The target is a TSCPD domain-containing protein from Desulfuromonadales.

Target sequence: MTKSPRQRKLTGATYEISTGCGCVYVTCNDQDGQLFEVFAKLGKSGGCGSAIMEGLGRSISIGLRSGVDPADLVKTLQGIQCHRPPSCVDAVAKAVLEHVYSVEK

Starting nanobody, numbered sequentially along the chain: QVQLAETGGGLVQPGGARTLSCAASESIDWRPRLGWYRQAPGKPRELVAEINIVDRLTYGDSLKGRFTISRDNAANTVNLQMNNLAPEDTALYYCNAIDLTGSRAVDYWGQGTQVTVSS

Predicted structure:
């Protein structure tokens, strides 16, 4: 299984979601009518949370480009809890779900 | 299967306010859409207000910004605050939730609660 090549221009949406750790910004980009890549960023920079969110986004993107079904990603990521829900991981999963639901509609 | 029960309807004087509440039998978290719709006699059902999964709100154009939707995940309720009510707001108000079964979206509706604004 190999990653699909990335076009140099993609379109999509960025979702701002409030969490207990501040705002998470999730960019969902499409290629050929399918969710192709996801980037996740905390509004607050410089901490381990920021690095973890970037790593999560990169891991999701590799999976999507390798043919992973976004529904499976949402199912795997939802319900991961922290002290102040929704967690940053839940926020990423909610953005993916909203994006996929909006495109299919 | 989620069951939805609307409360808060009844007779209201023009200019009055009312809060409708929708109690859900299951968690309302992770639902792609939660909303309120209404149907006046002789008219099609129309969107009043809707919340998407990332908490973005959409309101029907006919409402002139007088209505506010909110949700409370802890209470499993979806609420509609209605202000400055007029006879044109008389309708049967329905709570709606979309559930995903596998990858298919399924609509669930409450029985509705009647709001009547005296003329």
């Amino acid at each position: 299984m190999t990653k699909s090549p990335r076009q140099r221009k993609l379109t999509g949406a960025t979702y701002e979601i409030s969490t207990g750790c501040g705002c998470v910004y999730v960019t969902c980009n499409d290629q050929d009518g399918q969710l192709f890549e996801v980037f996740a960023k905390l509004g607050k920079s410089g901490g381990c949370g920021s690095a973890i969110m970037e790593g999560l986004g990169r891991s999701i993107s590799i999976g999507l480009r390798s043919g992973v079904d976004p529904a499976d990603l949402v199912k795997t990521l939802q319900g991961i809890q922290c002290h102040r829900p929704p967690s940053c991981v839940d926020a990423v999963a909610k953005a993916v779900l909203e994006h996929v639901y909006s495109v299919e509609k | 299967q989620v069951q939805l029960a609307e409360t808060g309807g009844g007779l209201v004087q023009p200019g009055g306010a009312r809060t409708l509440s929708c109690a859900a039998s299951e968690s309302i978290d992770w639902r792609p859409r939660l909303g309120w719709y209404r149907q006046a006699p002789g008219k099609p059902r129309e969107l009043v207000a809707e919340i998407n999964i990332v908490d973005r709100l959409t309101y029907g154009d006919s409402l002139k910004g007088r209505f506010t939707i909110s949700r409370d995940n802890a209470a499993n309720t979806v609420n509609l605050q209605m202000n400055n009510l007029a006879p044109e707001d008389t309708a049967l108000y329905y709570c709606n939730a979309i559930d995903l079964t596998g990858s298919r979206a399924v609509d669930y509706w409450g029985q509705g609660t009647q709001v009547t604004v005296s003329s």

All structures and binding effects described here come from computation, and none was measured.

The first variant, N52R, ranked far worse than the starting design. In the binder's CDR2, Asn52 had rested against target Glu98 and hydrogen-bonded to it. Arg52 formed a salt bridge with that glutamate and reached target Tyr101 and Ser102, but the existing bridges from binder Asp29 to target Lys94 and from binder Arg33 to Glu98 disappeared. The longer, positive side chain may have competed with Arg33, costing more than its new contacts returned.

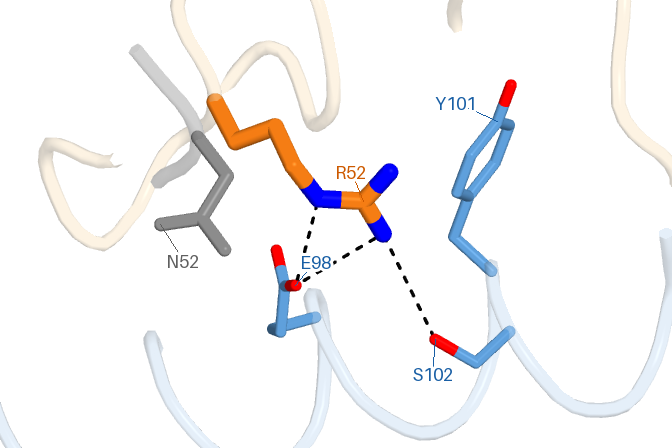
N52R beside target Glu98, Tyr101 and Ser102, with the old side chain in gray, the new one in orange and target residues in blue. Here and below, any dashes link polar atoms that lie close in one sampled model; the description keeps to bonds found in a majority of the models.

D29E, in CDR1, ranked about level with the starting design, which remained the running best. Glu29 kept the salt bridge to target Lys94 and added packing against it, but also came near the negative charge of target Asp90. The two effects may have offset each other.

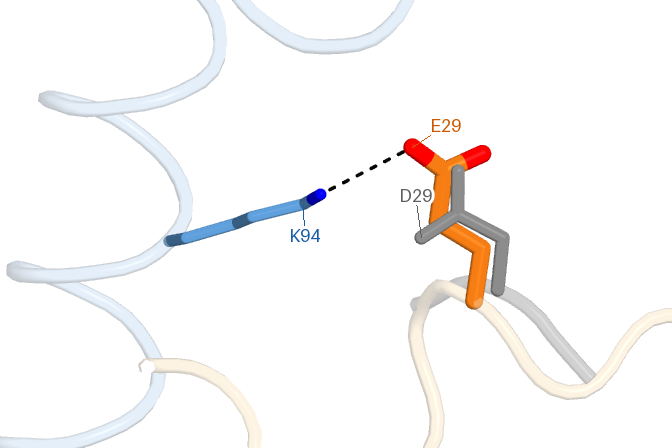
D29E with target Lys94.

The CDR3 variant L100Y/G102Y outperformed the starting design in silico and became the running best. Binder Leu100 had only grazed target Leu97, and Gly102 had made no lasting contact. Tyr100 now lay against target Leu97 and Tyr101 and hydrogen-bonded to Glu104, while Tyr102 reached target Ala71 and Asp72, hydrogen-bonding to the latter. Tyrosine offers both a ring for packing and a hydroxyl for a carboxylate, which plausibly suited these helical patches. Neither mutation was tested alone, so the credit could not be divided.

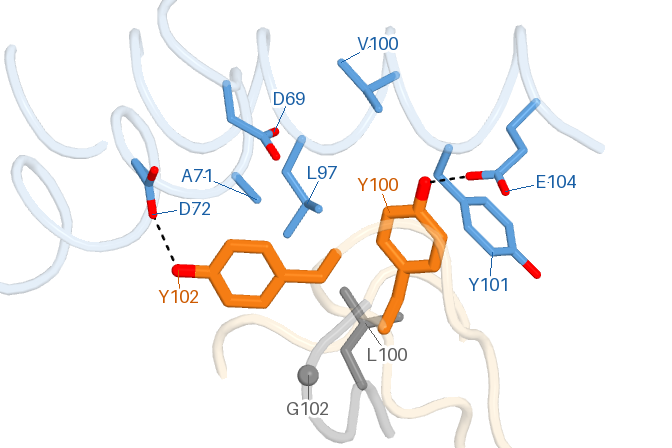
L100Y/G102Y among target Asp69, Ala71, Asp72, Leu97, Val100, Tyr101 and Glu104.

With both tyrosines carried forward, I53Y ranked far worse. Ile53 in the binder's CDR2 had nestled against Lys94, Leu97 and Glu98 on a target helix, whereas the variant could not be placed on the target with confidence. A large aromatic ring probably did not fit the space the isoleucine had filled.

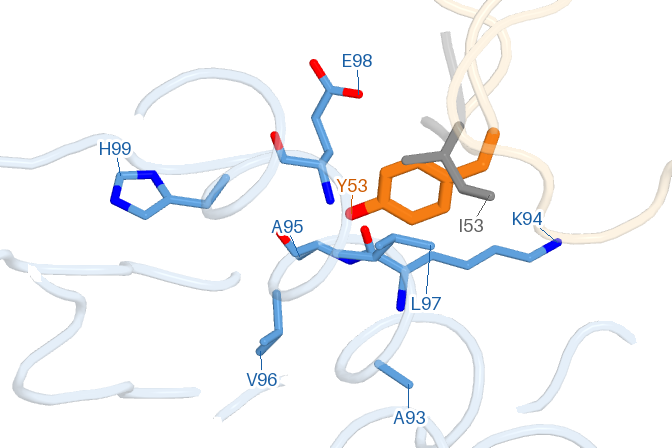
I53Y laid onto the earlier design's pose, beside target residues Ala93 through His99.

P32V/I53V also underperformed the running best in silico by a wide margin. Binder Pro32 in CDR1 had leaned on target Tyr101, next to the patch covered by Ile53. No reliable binding mode emerged for the variant. Shortening residue 53 could have left a gap, and removing the proline could have changed the loop, but this pair alone did not distinguish the two.

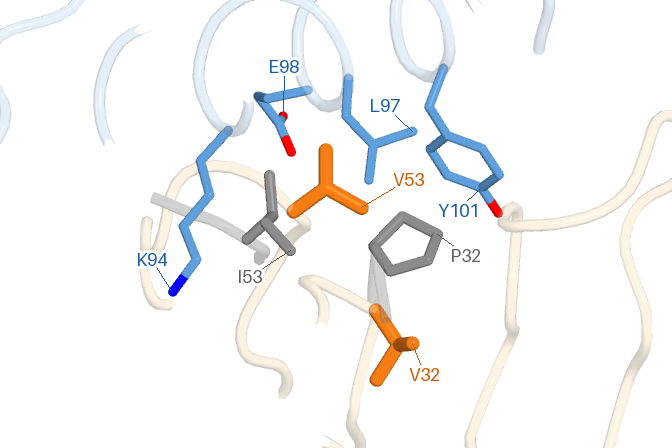
P32V/I53V laid onto the earlier design's pose, with target Lys94, Leu97, Glu98 and Tyr101.

Y100I ranked worse than the running best. Binder Ile100 still touched target Tyr101, but lacked the tyrosine's packing against target Leu97 and its hydrogen bond to Glu104. This single mutation showed that Tyr100 mattered in its own right, presumably through its reach and its polar tip.

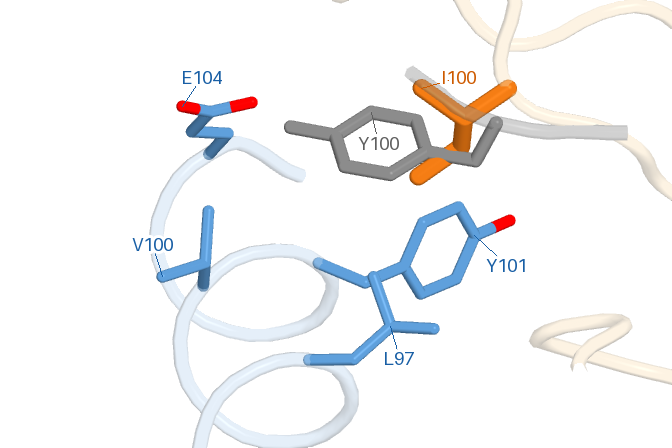
Y100I facing target Leu97, Val100, Tyr101 and Glu104.

Combining CDR1 and CDR2 mutations in R33V/I53N gave a far worse ranking. Binder Arg33 had paired with target Glu98 and lain against Tyr101, though close to the like charge of Lys105, and Ile53 had supplied nonpolar packing around target Leu97. The variant's position was too uncertain for new contacts to be read. Losing the salt bridge, putting a polar amide at a packing site, or both could have been responsible.

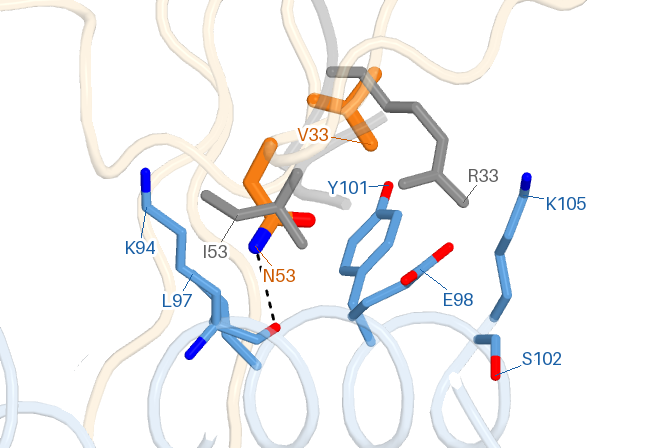
R33V/I53N with target Lys94, Leu97, Glu98, Tyr101, Ser102 and Lys105.

In silico, D29K/Y100R greatly underperformed the running best. It removed binder Asp29, the salt-bridge partner of target Lys94, along with the Tyr100 ring that had met target Leu97 and Tyr101, and it yielded no dependable pose. Added positive charge near target Lys94 and Lys105 may have been repulsive, although neither mutation could be blamed separately.

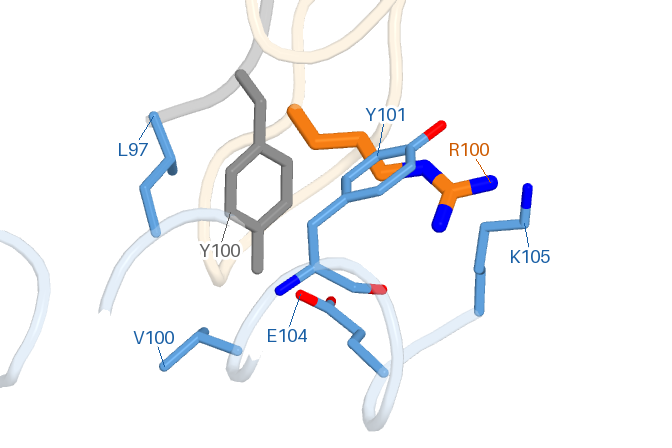
The Y100R mutation laid onto the earlier design's pose, near target Leu97, Val100, Tyr101, Glu104 and Lys105.

T101V/S103G, in CDR3, ranked far worse as well. Binder residue 101 had no persistent target contact before or after, and residue 103 only brushed target Glu104 in either form. The contacts did not explain the drop; an effect on the shape or flexibility of the loop was one possibility.

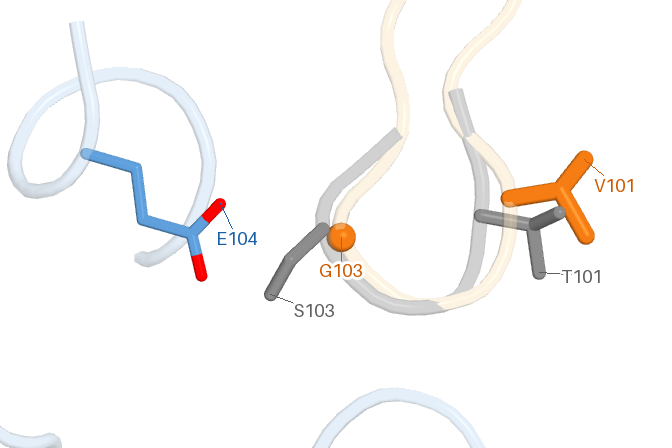
T101V/S103G near target Glu104.

The N52K variant ranked far worse than the running best. Binder Lys52 touched target Glu98 and Ser102 but lacked the asparagine's hydrogen bond, and the nanobody shifted. Although binder Pro32 gained packing and the Ile53 backbone gained a hydrogen bond to Glu98, the salt bridges of binder Asp29 and Arg33 broke, and Arg33 left target Tyr101. Arginine at position 52 had displaced the same bridges, suggesting that a long cation here upset the surrounding charge pairs.

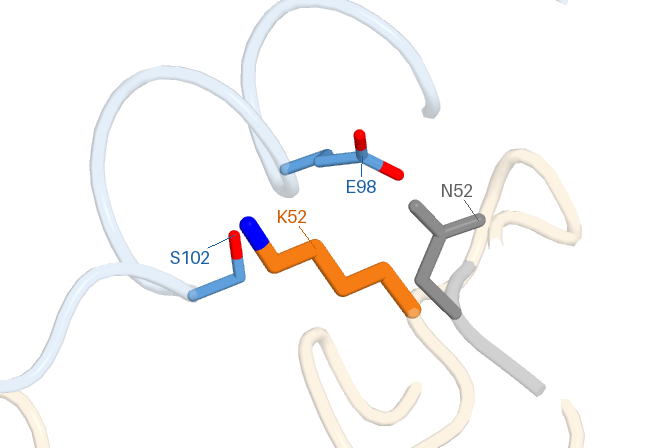
N52K beside target Glu98 and Ser102.

I98L heavily underperformed the running best in silico. Ile98 in the binder's CDR3 had sat against target Tyr101, and with leucine there the complex could not be modelled confidently. Because the two side chains are equal in size and similarly nonpolar, the branch next to the backbone may have mattered for local fit or loop shape.

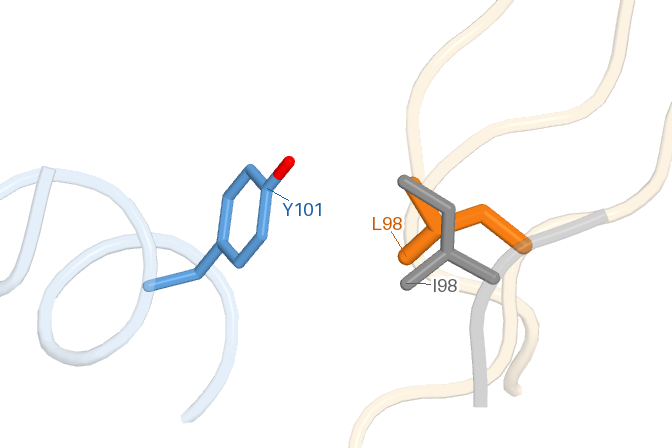
I98L next to target Tyr101.

A far worse ranking also followed D29T/A105G. Binder Thr29 made no stable contact where aspartate had bridged to target Lys94, while residue 105 in CDR3 still only skimmed target Tyr101. The nanobody moved: its Arg56 reached target Glu98 and the backbone of Glu16, and its Arg33 lost hold of Glu98 and Tyr101. The missing negative charge was a plausible cause, but the glycine might also have loosened CDR3.

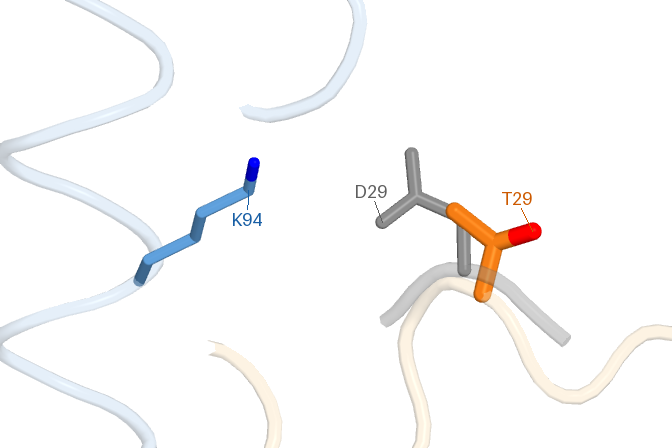
The D29T mutation with target Lys94.

P32V on its own ranked better and joined the two tyrosines in the new running best. Where binder Pro32 had touched only target Tyr101, Val32 covered Leu97 too, so a branched nonpolar side chain seemed to fit this patch more fully. Elsewhere, binder Tyr102 gained contact with target Asp69, and binder Tyr100 drew away from Leu97. Since P32V/I53V had been made from the same parent, its poor result now pointed to I53V, at least in combination with Val32.

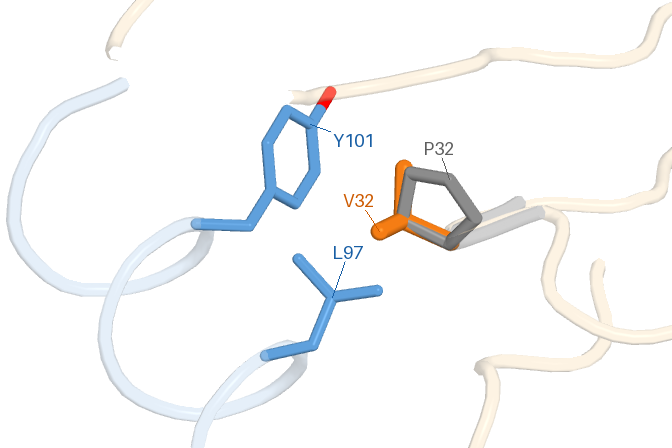
P32V against target Leu97 and Tyr101.

Repeated on this new background, D29E left the ranking essentially unchanged and was not kept. Binder Glu29 again preserved the salt bridge and lay along target Lys94 while approaching Asp90. Contact with target Leu97 passed from binder Val32 back to Tyr100. Either acidic side chain appeared able to serve at position 29.

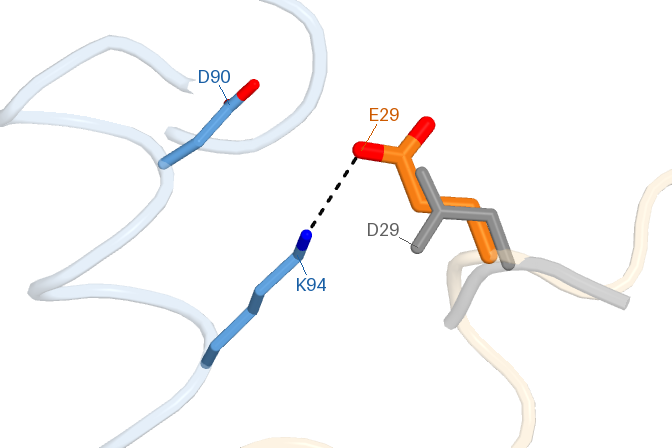
D29E with target Asp90 and Lys94.

R33H/Y100P ranked far worse than the running best. In the parent, binder Arg33 had bridged to target Glu98, and binder Tyr100 had packed against target Val100, Tyr101 and Glu104, hydrogen-bonding to the last. The variant had no trustworthy placement. Histidine is shorter than arginine and mostly neutral, and proline restricts the backbone while offering no aromatic ring or hydroxyl, so either mutation could have done the damage.

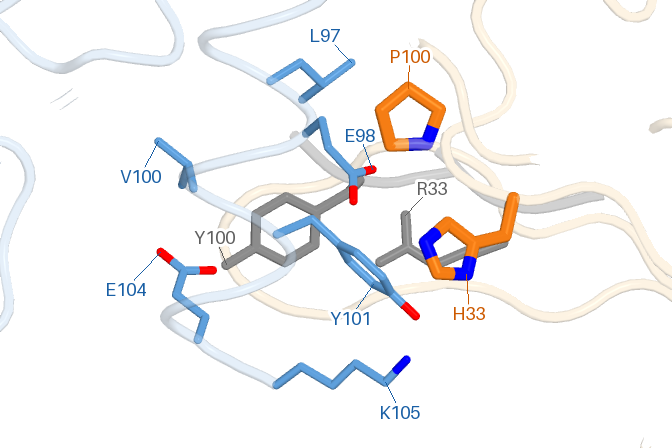
R33H/Y100P among target Leu97, Glu98, Val100, Tyr101, Glu104 and Lys105.

Y100W underperformed the running best in silico. Binder Trp100 kept the tyrosine's packing partners and added target Leu97, but lost the hydrogen bond to Glu104. Binder Ile98 also parted from target Tyr101, and binder Tyr102 lost its contact with target Asp69 and its hydrogen bond to Asp72. Together with Y100I, this suggested that tyrosine's shape and hydroxyl were worth more than nonpolar bulk.

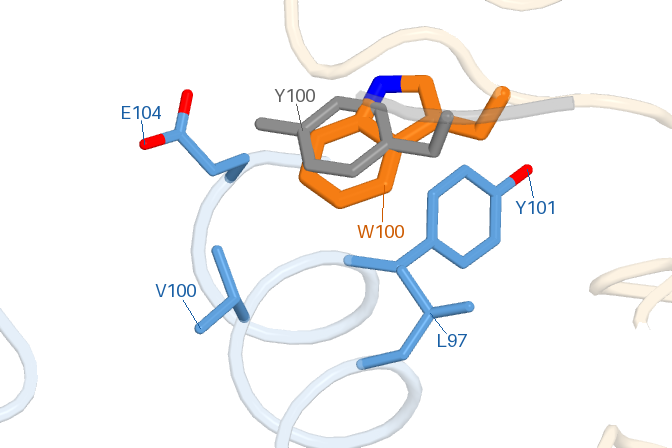
Y100W facing target Leu97, Val100, Tyr101 and Glu104.

S103N ranked on a par with the running best and was not adopted. Binder Ser103 had by then formed a hydrogen bond to target Glu104, which Asn103 hardly reached. Binder Tyr100 also lost its bond to that glutamate, and Tyr102 its contact with target Asp69. These losses did not account for the steady ranking, a caution against reading too much into any single modelled hydrogen bond.

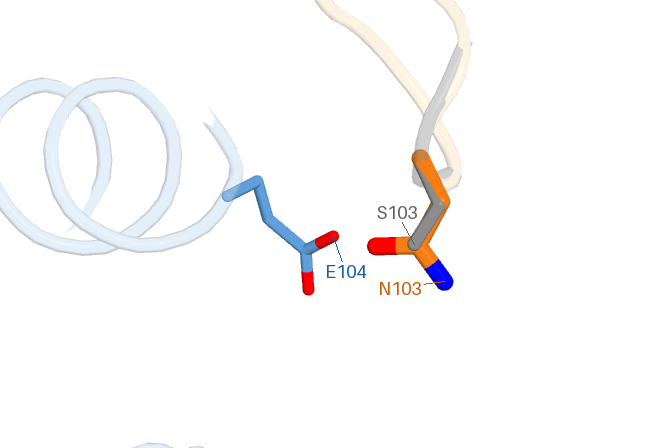
S103N near target Glu104.

The best design overall was P32V/L100Y/G102Y, which ranked far better than the starting nanobody and had a confidently predicted interface.

Final sequence: QVQLAETGGGLVQPGGARTLSCAASESIDWRVRLGWYRQAPGKPRELVAEINIVDRLTYGDSLKGRFTISRDNAANTVNLQMNNLAPEDTALYYCNAIDYTYSRAVDYWGQGTQVTVSS

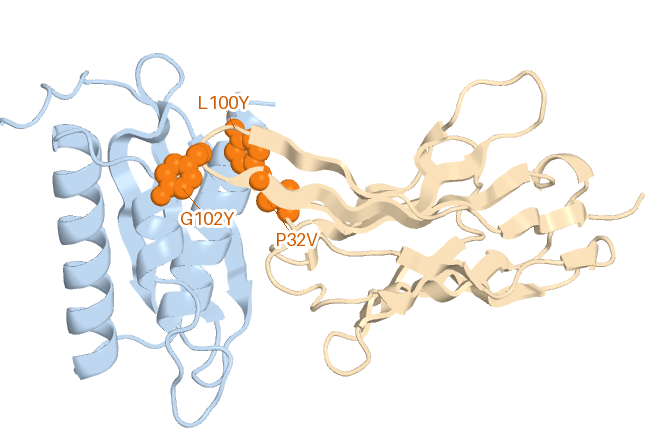
The whole final complex, with the target in pale blue, the binder in pale orange and the side chains changed by P32V/L100Y/G102Y as orange spheres.

For this target, the predictions favored a binder that covered the helical face from Lys94 to Glu104 with closely fitted nonpolar side chains and paired its charges. Binder Val32, Ile53 and Ile98 carried the packing around target Leu97 and Tyr101, flanked by binder Trp30 and Val54, which were never varied. The preferred polar arrangement was an acid, Asp or Glu, at binder position 29 for target Lys94, with binder Arg33 and the small, neutral Asn52 sharing target Glu98. In CDR3, tyrosines at 100 and 102 extended the interface to target Glu104 and Asp72, and position 103 accepted either Ser or Asn.

The predictions argued against long positive side chains at binder position 52, a larger or probably even a smaller residue at 53, leucine at 98, and isoleucine or tryptophan in place of Tyr100. Removing the acid at 29, replacing Arg33 and putting glycine at 103 or 105 also looked risky, though each was seen only alongside another mutation. New contacts were not favored when they came at the expense of the existing salt bridges to target Lys94 and Glu98.